# Fitting a minibinder to the surface of a cupin domain

A protein surface that mixes nonpolar side chains with charged ones poses a chemical problem: a binder must cover the former without stripping water from the latter and leaving them unpaired. The target here, a cupin domain-containing protein from Actinomycetota, presents such a site, with hydrophobic strand residues bordered by prolines, acids and arginines.

Target sequence: MEAVNIFSAENLEGRVDVARALRSTATTMFIYDLAPGQSSSPYHYEYEEEWLLVIEGTIVVRAPDGEHPLERGDLVCFPPGPAGAHKLMNRSESPARTLMFSSSRVPAVSVYPDSDKIAVWPGDDANELIFKRSTAVPWSDGEEGWDKAL

Starting minibinder, 65 residues: GRFELTKRETRTFEDQGETIRVTSITIKEYDGDDITIYKTIKVVFTDPDGTRVIIVRMKRPEKRN

Computed backbone of the complex, before any changes:
Amino acid sequence: MEAVNIFSAENLEGRVDVARALRSTATTMFIYDLAPGQSSSPYHYEYEEEWLLVIEGTIVVRAPDGEHPLERGDLVCFPPGPAGAHKLMNRSESPARTLMFSSSRVPAVSVYPDSDKIAVWPGDDANELIFKRSTAVPWSDGEEGWDKAL
Amino acid sequence: GRFELTKRETRTFEDQGETIRVTSITIKEYDGDDITIYKTIKVVFTDPDGTRVIIVRMKRPEKRN
Repeated sequence: MEAVNIFSAENLEGRVDVARALRSTATTMFIYDLAPGQSSSPYHYEYEEEWLLVIEGTIVVRAPDGEHPLERGDLVCFPPGPAGAHKLMNRSESPARTLMFSSSRVPAVSVYPDSDKIAVWPGDDANELIFKRSTAVPWSDGEEGWDKAL
Repeated sequence: GRFELTKRETRTFEDQGETIRVTSITIKEYDGDDITIYKTIKVVFTDPDGTRVIIVRMKRPEKRN
């Protein structure tokens, strides 16, 4: 049996990638450490159900219906799609620590409403690809005469 | 070179009149001892106003270690 101790595990840029460390293939799981004044990621939503547990400290979560203060022991479920959009923020004077986890299915999509972006995780060894949604073109763009037998 | 389709996966996401369909395609090209990996990512947005697409193609050599 392998185990990770989240209090001693290697922390890279305020994150512990627990699922990768334990070689999970069906789940994403991260510890996020937020210094005072820090945020873990931009406001976004995914198409996986995602859970948040506050392990230590306090945070504010921006959601579609407003901002919600959370403290140690609070647990939240973010539904798939726009209703589950969130941004975690530490507006306190002390460090905060959270656990976030979800199912992991590929290809995966994240949407960033504030910046009009979509991110795609293709799976395997490929990195995340991020696009402005405005770069999408009509499927017929550049296909003049597509409706002719030529 | 010889081409082999090694992956084609599609997922569909639907949300209040918008559908997002993502397809990931991987093809390997064998040319002597060289292997090149081609990936195509196609994102299709469909709503009442029509269909829009993003297509990205990437290639990289296969890493042996």

All structures and binding effects described here come from computation rather than measurement. Each trial mutates the parent sequence, meaning the best design so far, and is judged against it. Mutations are always in the binder, which meets the target through four strands.

## Trial 1: F45Y, V56R and M58L

Binder F45 rests against target I118, R133 and A136, while V56 and M58 on strand 4 meet target F131 and L129, respectively. The variant complex is predicted to bind less tightly than that of the parent sequence, which is retained.

All three replacements keep these partners, so the contacts do not explain the loss. Placing a hydroxyl or a bulky charged group beside nonpolar surface may be costly.

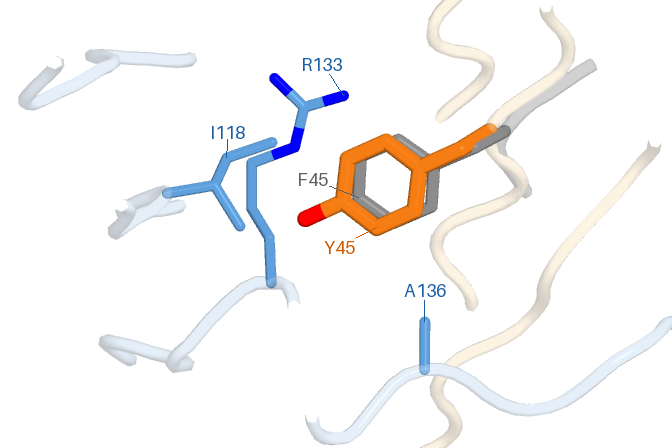
F45Y, with the old side chain in gray, the new one in orange, and target I118, R133 and A136 in blue. Dashes in these pictures mark polar contacts in a single prediction; the description keeps to bonds found in a majority of the models.

## Trial 2: F45I, R52V and R60K

F45 on strand 3 covers the patch around target I118. On strand 4, R52 lies along target A136, V137 and P138, and R60 grazes target D125. Our calculations indicate that these mutations disfavor complex formation, and they are dropped.

Binder I45 only brushes R133, V52 loses P138, and K60 has no lasting partner. Reduced packing is a plausible cause, with the β-branched isoleucine perhaps poorly shaped to reach I118.

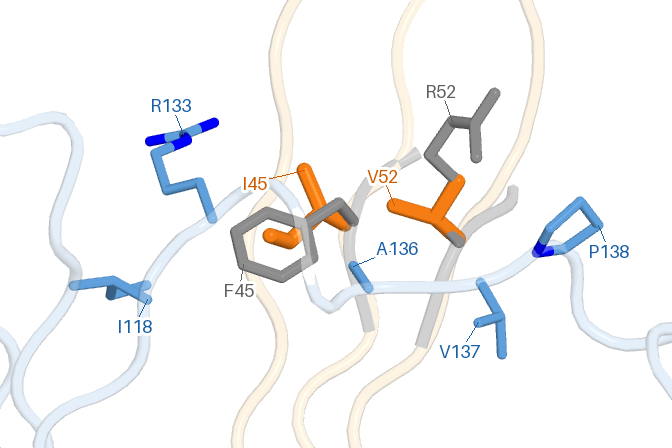
R52V and F45I beside target I118, R133, A136, V137 and P138.

## Trial 3: R11Q, K39Y and R52Q

R11 on strand 1 forms a salt bridge with target E48 and hydrogen bonds to the backbone of target R105 and P107. Binder K39 pairs with target D124, and R52 covers target A136 to P138. According to the prediction, the variant binds worse than the parent sequence and is set aside.

Both salt bridges and the R11 hydrogen bonds vanish, although Q52 gains a hydrogen bond to target R133. Glutamine probably cannot replace the reach and charge of R11, but its effect is not isolated.

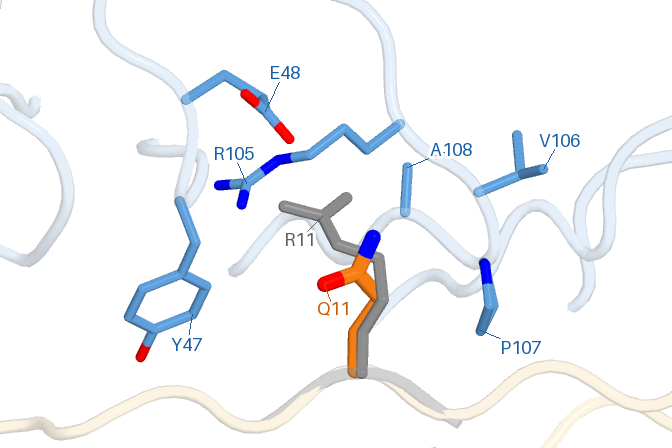
R11Q with target E48, R105 and P107.

## Trial 4: K7Q, D15T and V43Y

On strand 1, K7 pairs with target D124 and D15 leans on target P82, while V43 on strand 3 skims target I118 and V120. The predicted affinity conferred by these mutations trails that of the parent sequence by a wide margin, and none is kept.

No reliable bound arrangement emerges, so new contacts cannot be read. Crowding by the large tyrosine is one possibility.

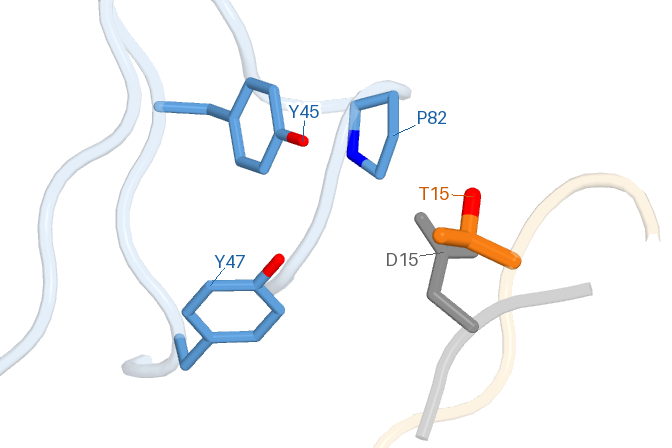
D15T with target Y45, Y47 and P82.

## Trial 5: I20T and T51N

I20 on strand 2 contacts target I118, and T51 on strand 4 lies against target W139, sharing a backbone hydrogen bond with it. The modelled variant complex binds less tightly, so the parent sequence stays.

Both new residues make only glancing contact, and the hydrogen bond is gone. The smaller, more polar threonine may cover I118 poorly, though either mutation could be responsible.

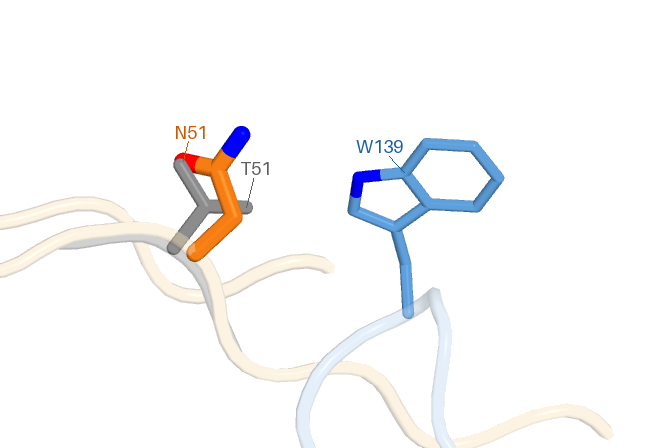
T51N beside target W139.

## Trial 6: F45Q and I54V

Binder F45 and I54 both touch target A136, with F45 also reaching I118 and R133, and I54 reaching F131. Our calculations indicate that the pair strongly disfavors complex formation, and the parent sequence stands.

The variant cannot be placed on the target with confidence. A polar amide replacing the aromatic ring may leave the hydrophobic patch poorly covered.

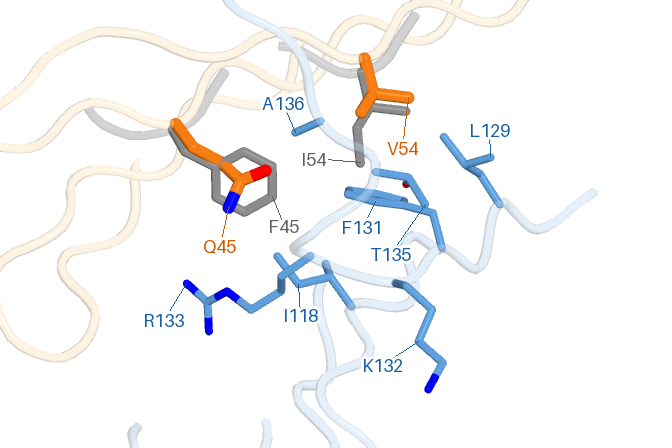
I54V and F45Q among target I118, F131, R133 and A136.

## Trial 7: E9L and I54V

E9 on strand 1 grazes target V106 and P107, and I54 on strand 4 rests on target F131 and A136. According to the prediction, this variant binds better, and it becomes the parent sequence.

V54 keeps both partners and adds target T135, while L9 still makes only light contact. Binder E14 gains a backbone hydrogen bond to target Y47, and D15 leaves target P82 for target Y45 and a salt bridge with R133. The T51 backbone bond to target W139 is lost, so it appears dispensable. Removing a charge beside nonpolar residues may help, and the tolerance of I54V here points to F45Q as the likelier fault in trial 6.

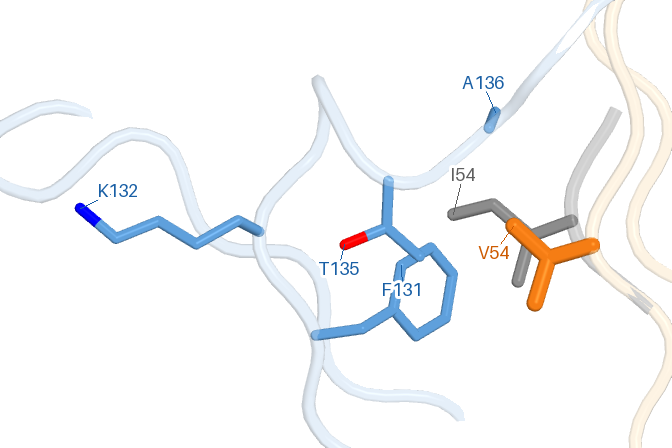
I54V with target F131, T135 and A136.

## Trial 8: V22M and V53Y

V22 on strand 2 touches target P107, and V53 on strand 4 pairs its backbone with target V137. The computed affinity of the variant trails that of the parent sequence, and both mutations are discarded.

The old contacts persist, while M22 adds target V120 and Y53 adds target W139. Binder V54 loses target T135, but the contacts offer no clear explanation.

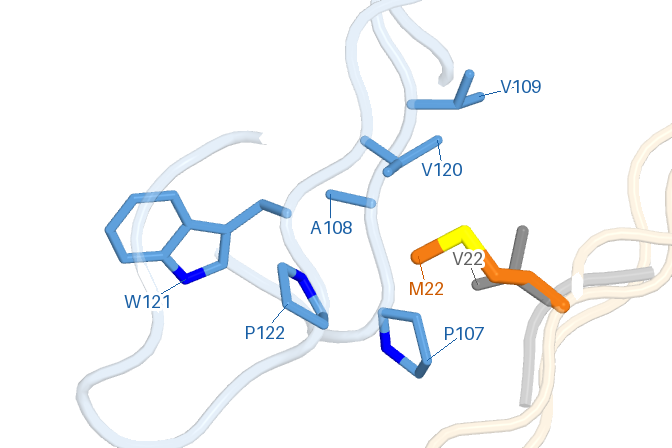
V22M near target P107, V120 and P122.

## Trial 9: L9I, R11Q and I41V

Binder L9 skims target V106, P107 and P122, R11 holds target E48 and the nearby loop backbone, and I41 on strand 3 meets target P122 and L129. The variant complex is predicted to bind far less tightly, leaving the parent sequence in place.

I9 settles on P107 and V41 keeps its partners, but Q11 retains only packing against P107. Binder D15 also loses its salt bridge to target R133. This second setback involving R11Q suggests that the arginine's polar network matters.

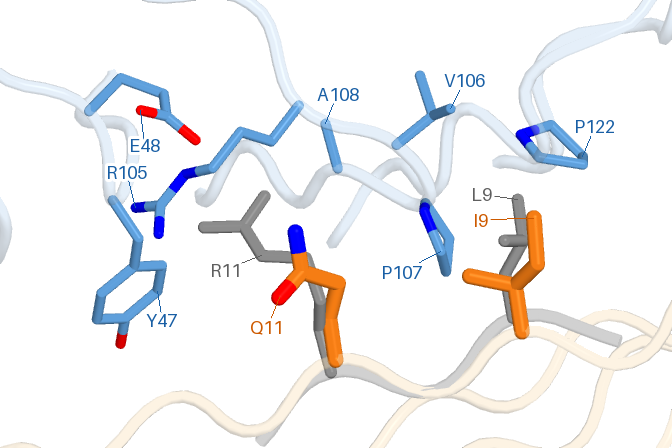
R11Q and L9I with target E48, R105, P107 and P122.

## Trial 10: S24E and M58T

S24 on strand 2 touches target P122 and hydrogen bonds to its backbone, whereas binder M58 now has no stable partner. Our calculations indicate that these mutations disfavor complex formation, so neither is adopted.

E24 stays against P122 without the hydrogen bond, T58 remains unengaged, and binder E14 and D15 lose contacts around target Y47. A carboxylate probably suits the nonpolar proline ring poorly.

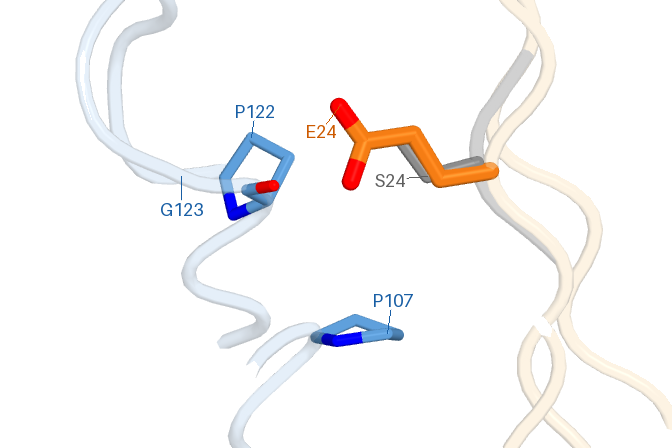
S24E beside target P107, P122 and G123.

## Trial 11: F13L, I41F and T51R

F13 on strand 1 lies against target Y47 and V109, I41 meets target P122 and L129, and T51 brushes target V137 to W139. According to the prediction, the variant binds worse than the parent sequence, which is kept.

L13 retains both partners, F41 adds target V120 and N127, and R51 restores the backbone bond to W139. However, binder S24 loses its hold on P122. The larger F41 may disturb that region, or L13 may fill its site less well.

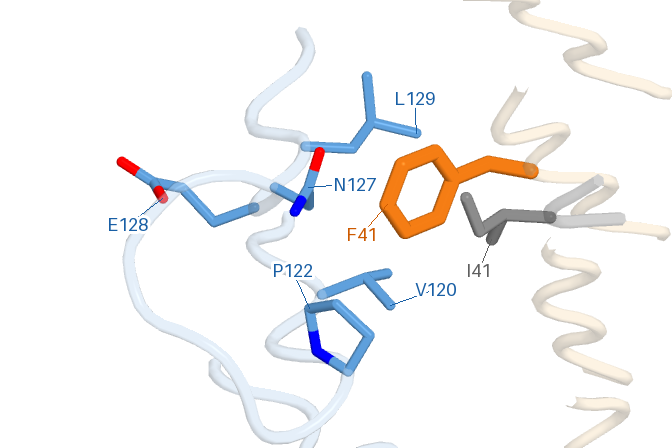
I41F among target V120, P122, N127 and L129.

## Trial 12: D15Y, T26Y and F45E

Binder D15 hydrogen bonds to target Y45 and Y47 and pairs with target R133. T26 on strand 2 hydrogen bonds to target D124, and binder F45 covers target I118, F131, R133 and A136. The expected affinity of the variant falls far behind that of the parent sequence, and it is abandoned.

No dependable complex is obtained. An acid facing the hydrophobic patch is a likely liability, although the two tyrosines may contribute.

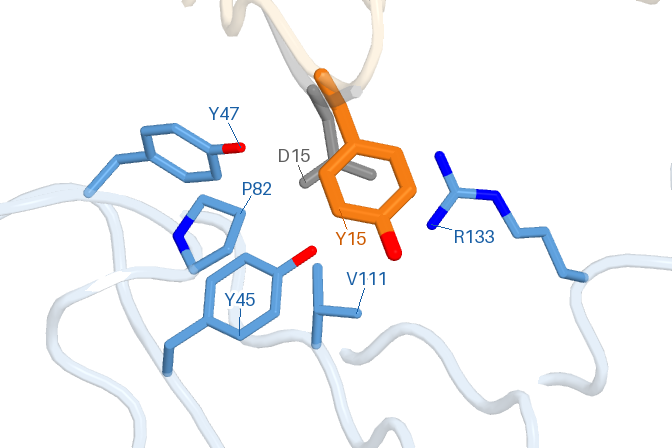
D15Y, laid onto the pose of the parent sequence, with target Y45, Y47, P82 and R133.

## Trial 13: Q16N, F45L and V56S

Q16, in a binder loop, hydrogen bonds to target Y45. Binder F45 covers the patch around target I118, and V56 now touches target L129. The variant complex is predicted to bind more tightly, and all three mutations enter the parent sequence.

N16 only grazes target P82, L45 keeps just I118, and S56 stays on L129. Elsewhere, binder K7 gains a hydrogen bond to the backbone of target P122, L9 settles on target P107, and V22 reaches target V120. Leucine may preserve nonpolar cover while letting the sheet seat differently, though no single mutation can be credited.

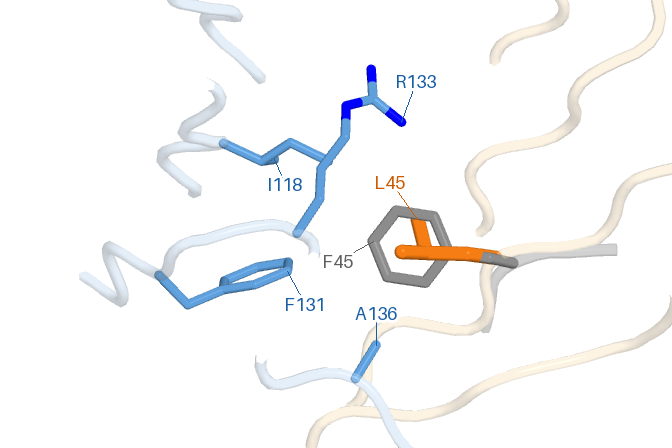
F45L with target I118, F131, R133 and A136.

## Trial 14: F13I and M58N

Binder F13 rests on target Y47 and V109, and M58 now contacts target N127. Our calculations indicate that these mutations strongly disfavor complex formation, and the parent sequence is unchanged.

I13 keeps the same partners, but N58 disengages, and binder L9, I41 and R52 each lose some packing. Together with trial 11, this suggests that an aromatic ring fits position 13 better than an aliphatic chain.

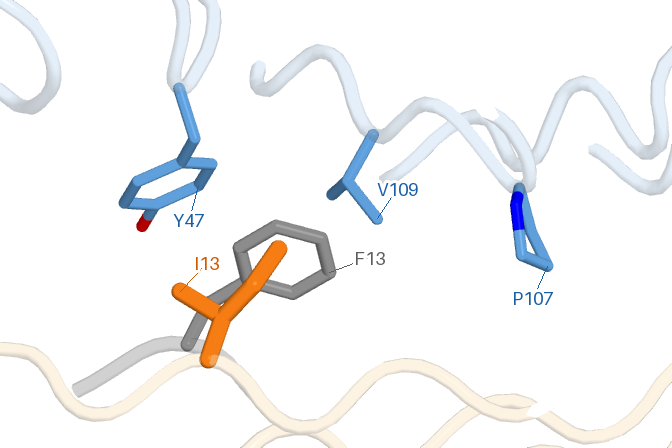
F13I with target Y47, P107 and V109.

## Trial 15: E14R and K39R

E14 on strand 1 lightly touches target Y47, while K39 on strand 3 pairs with target D124 and contacts N127. According to the prediction, the variant binds about as well as the parent sequence, which is retained.

R14 has no lasting contact, and R39 merely skims D124 and N127. The salt bridge from position 39 therefore seems to add little, perhaps because water competes for both charges.

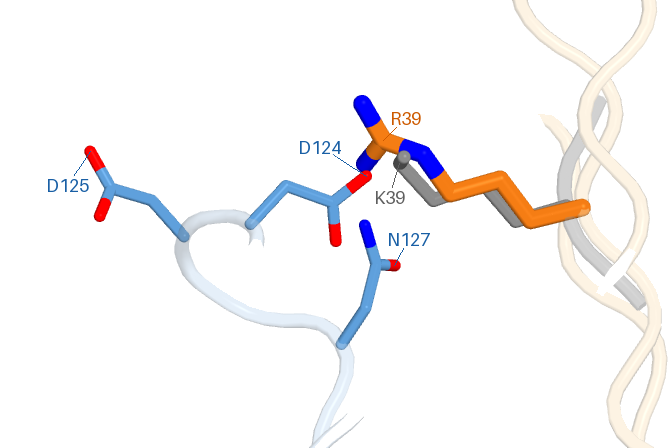
K39R beside target D124, D125 and N127.

## Trial 16: S24V and K39Q

Binder S24 now only brushes target P122, and K39 still engages target D124 and N127. The predicted affinity conferred by these mutations exceeds that of the parent sequence, and both are adopted.

V24 nestles against target P107 and P122, while Q39 exchanges the salt bridge for contact with target A126. A small hydrophobic side chain plausibly suits the prolines better than serine or glutamate, although K39Q may share the credit.

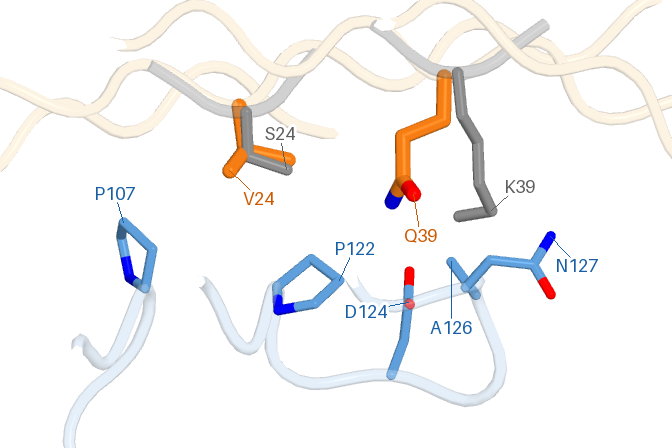
K39Q and S24V with target P107, P122, D124, A126 and N127.

## The design carrying E9L, Q16N, S24V, K39Q, F45L, I54V and V56S

The best design is that of trial 16, which also inherits the mutations of trials 7 and 13. It is predicted to bind far better than the starting design, with a confidently modelled interface.

Final sequence: GRFELTKRLTRTFEDNGETIRVTVITIKEYDGDDITIYQTIKVVLTDPDGTRVVISRMKRPEKRN

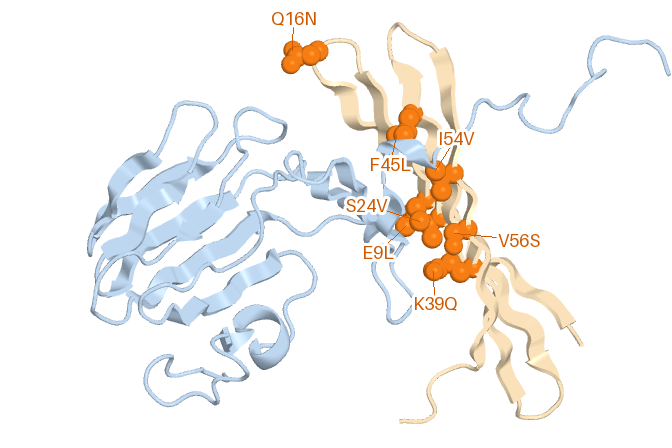
The final complex, with the target in pale blue, the binder in pale orange, and side chains that differ from the start as orange spheres.

Because the mutations come in groups, preferences at single positions remain inferences. The predictions favor a face of moderately sized aliphatic side chains. Binder L9, V22, V24 and I41 cover the region around target P107, V120 and P122, while binder V43, L45 and V54 cover target I118, F131 and A136. Position 13 appears to need an aromatic ring against target Y47 and V109.

Among polar groups, the predictions favor arginine at position 11, where it links target E48 to the backbone of R105 and P107. The best design also keeps the salt bridge from binder E18 to target R133 and the backbone pairing of binder V53 with target V137. Position 39 needs no charge, and position 56 accepts a small polar residue.

The predictions disfavor variants with a polar or charged residue at binder position 45, an acid at 24, or a replacement for R11 or F13. Variants with bulkier residues at 22, 41, 43 or 53 also fare worse, sometimes despite added contacts, which suggests that this surface rewards a close fit more than sheer size.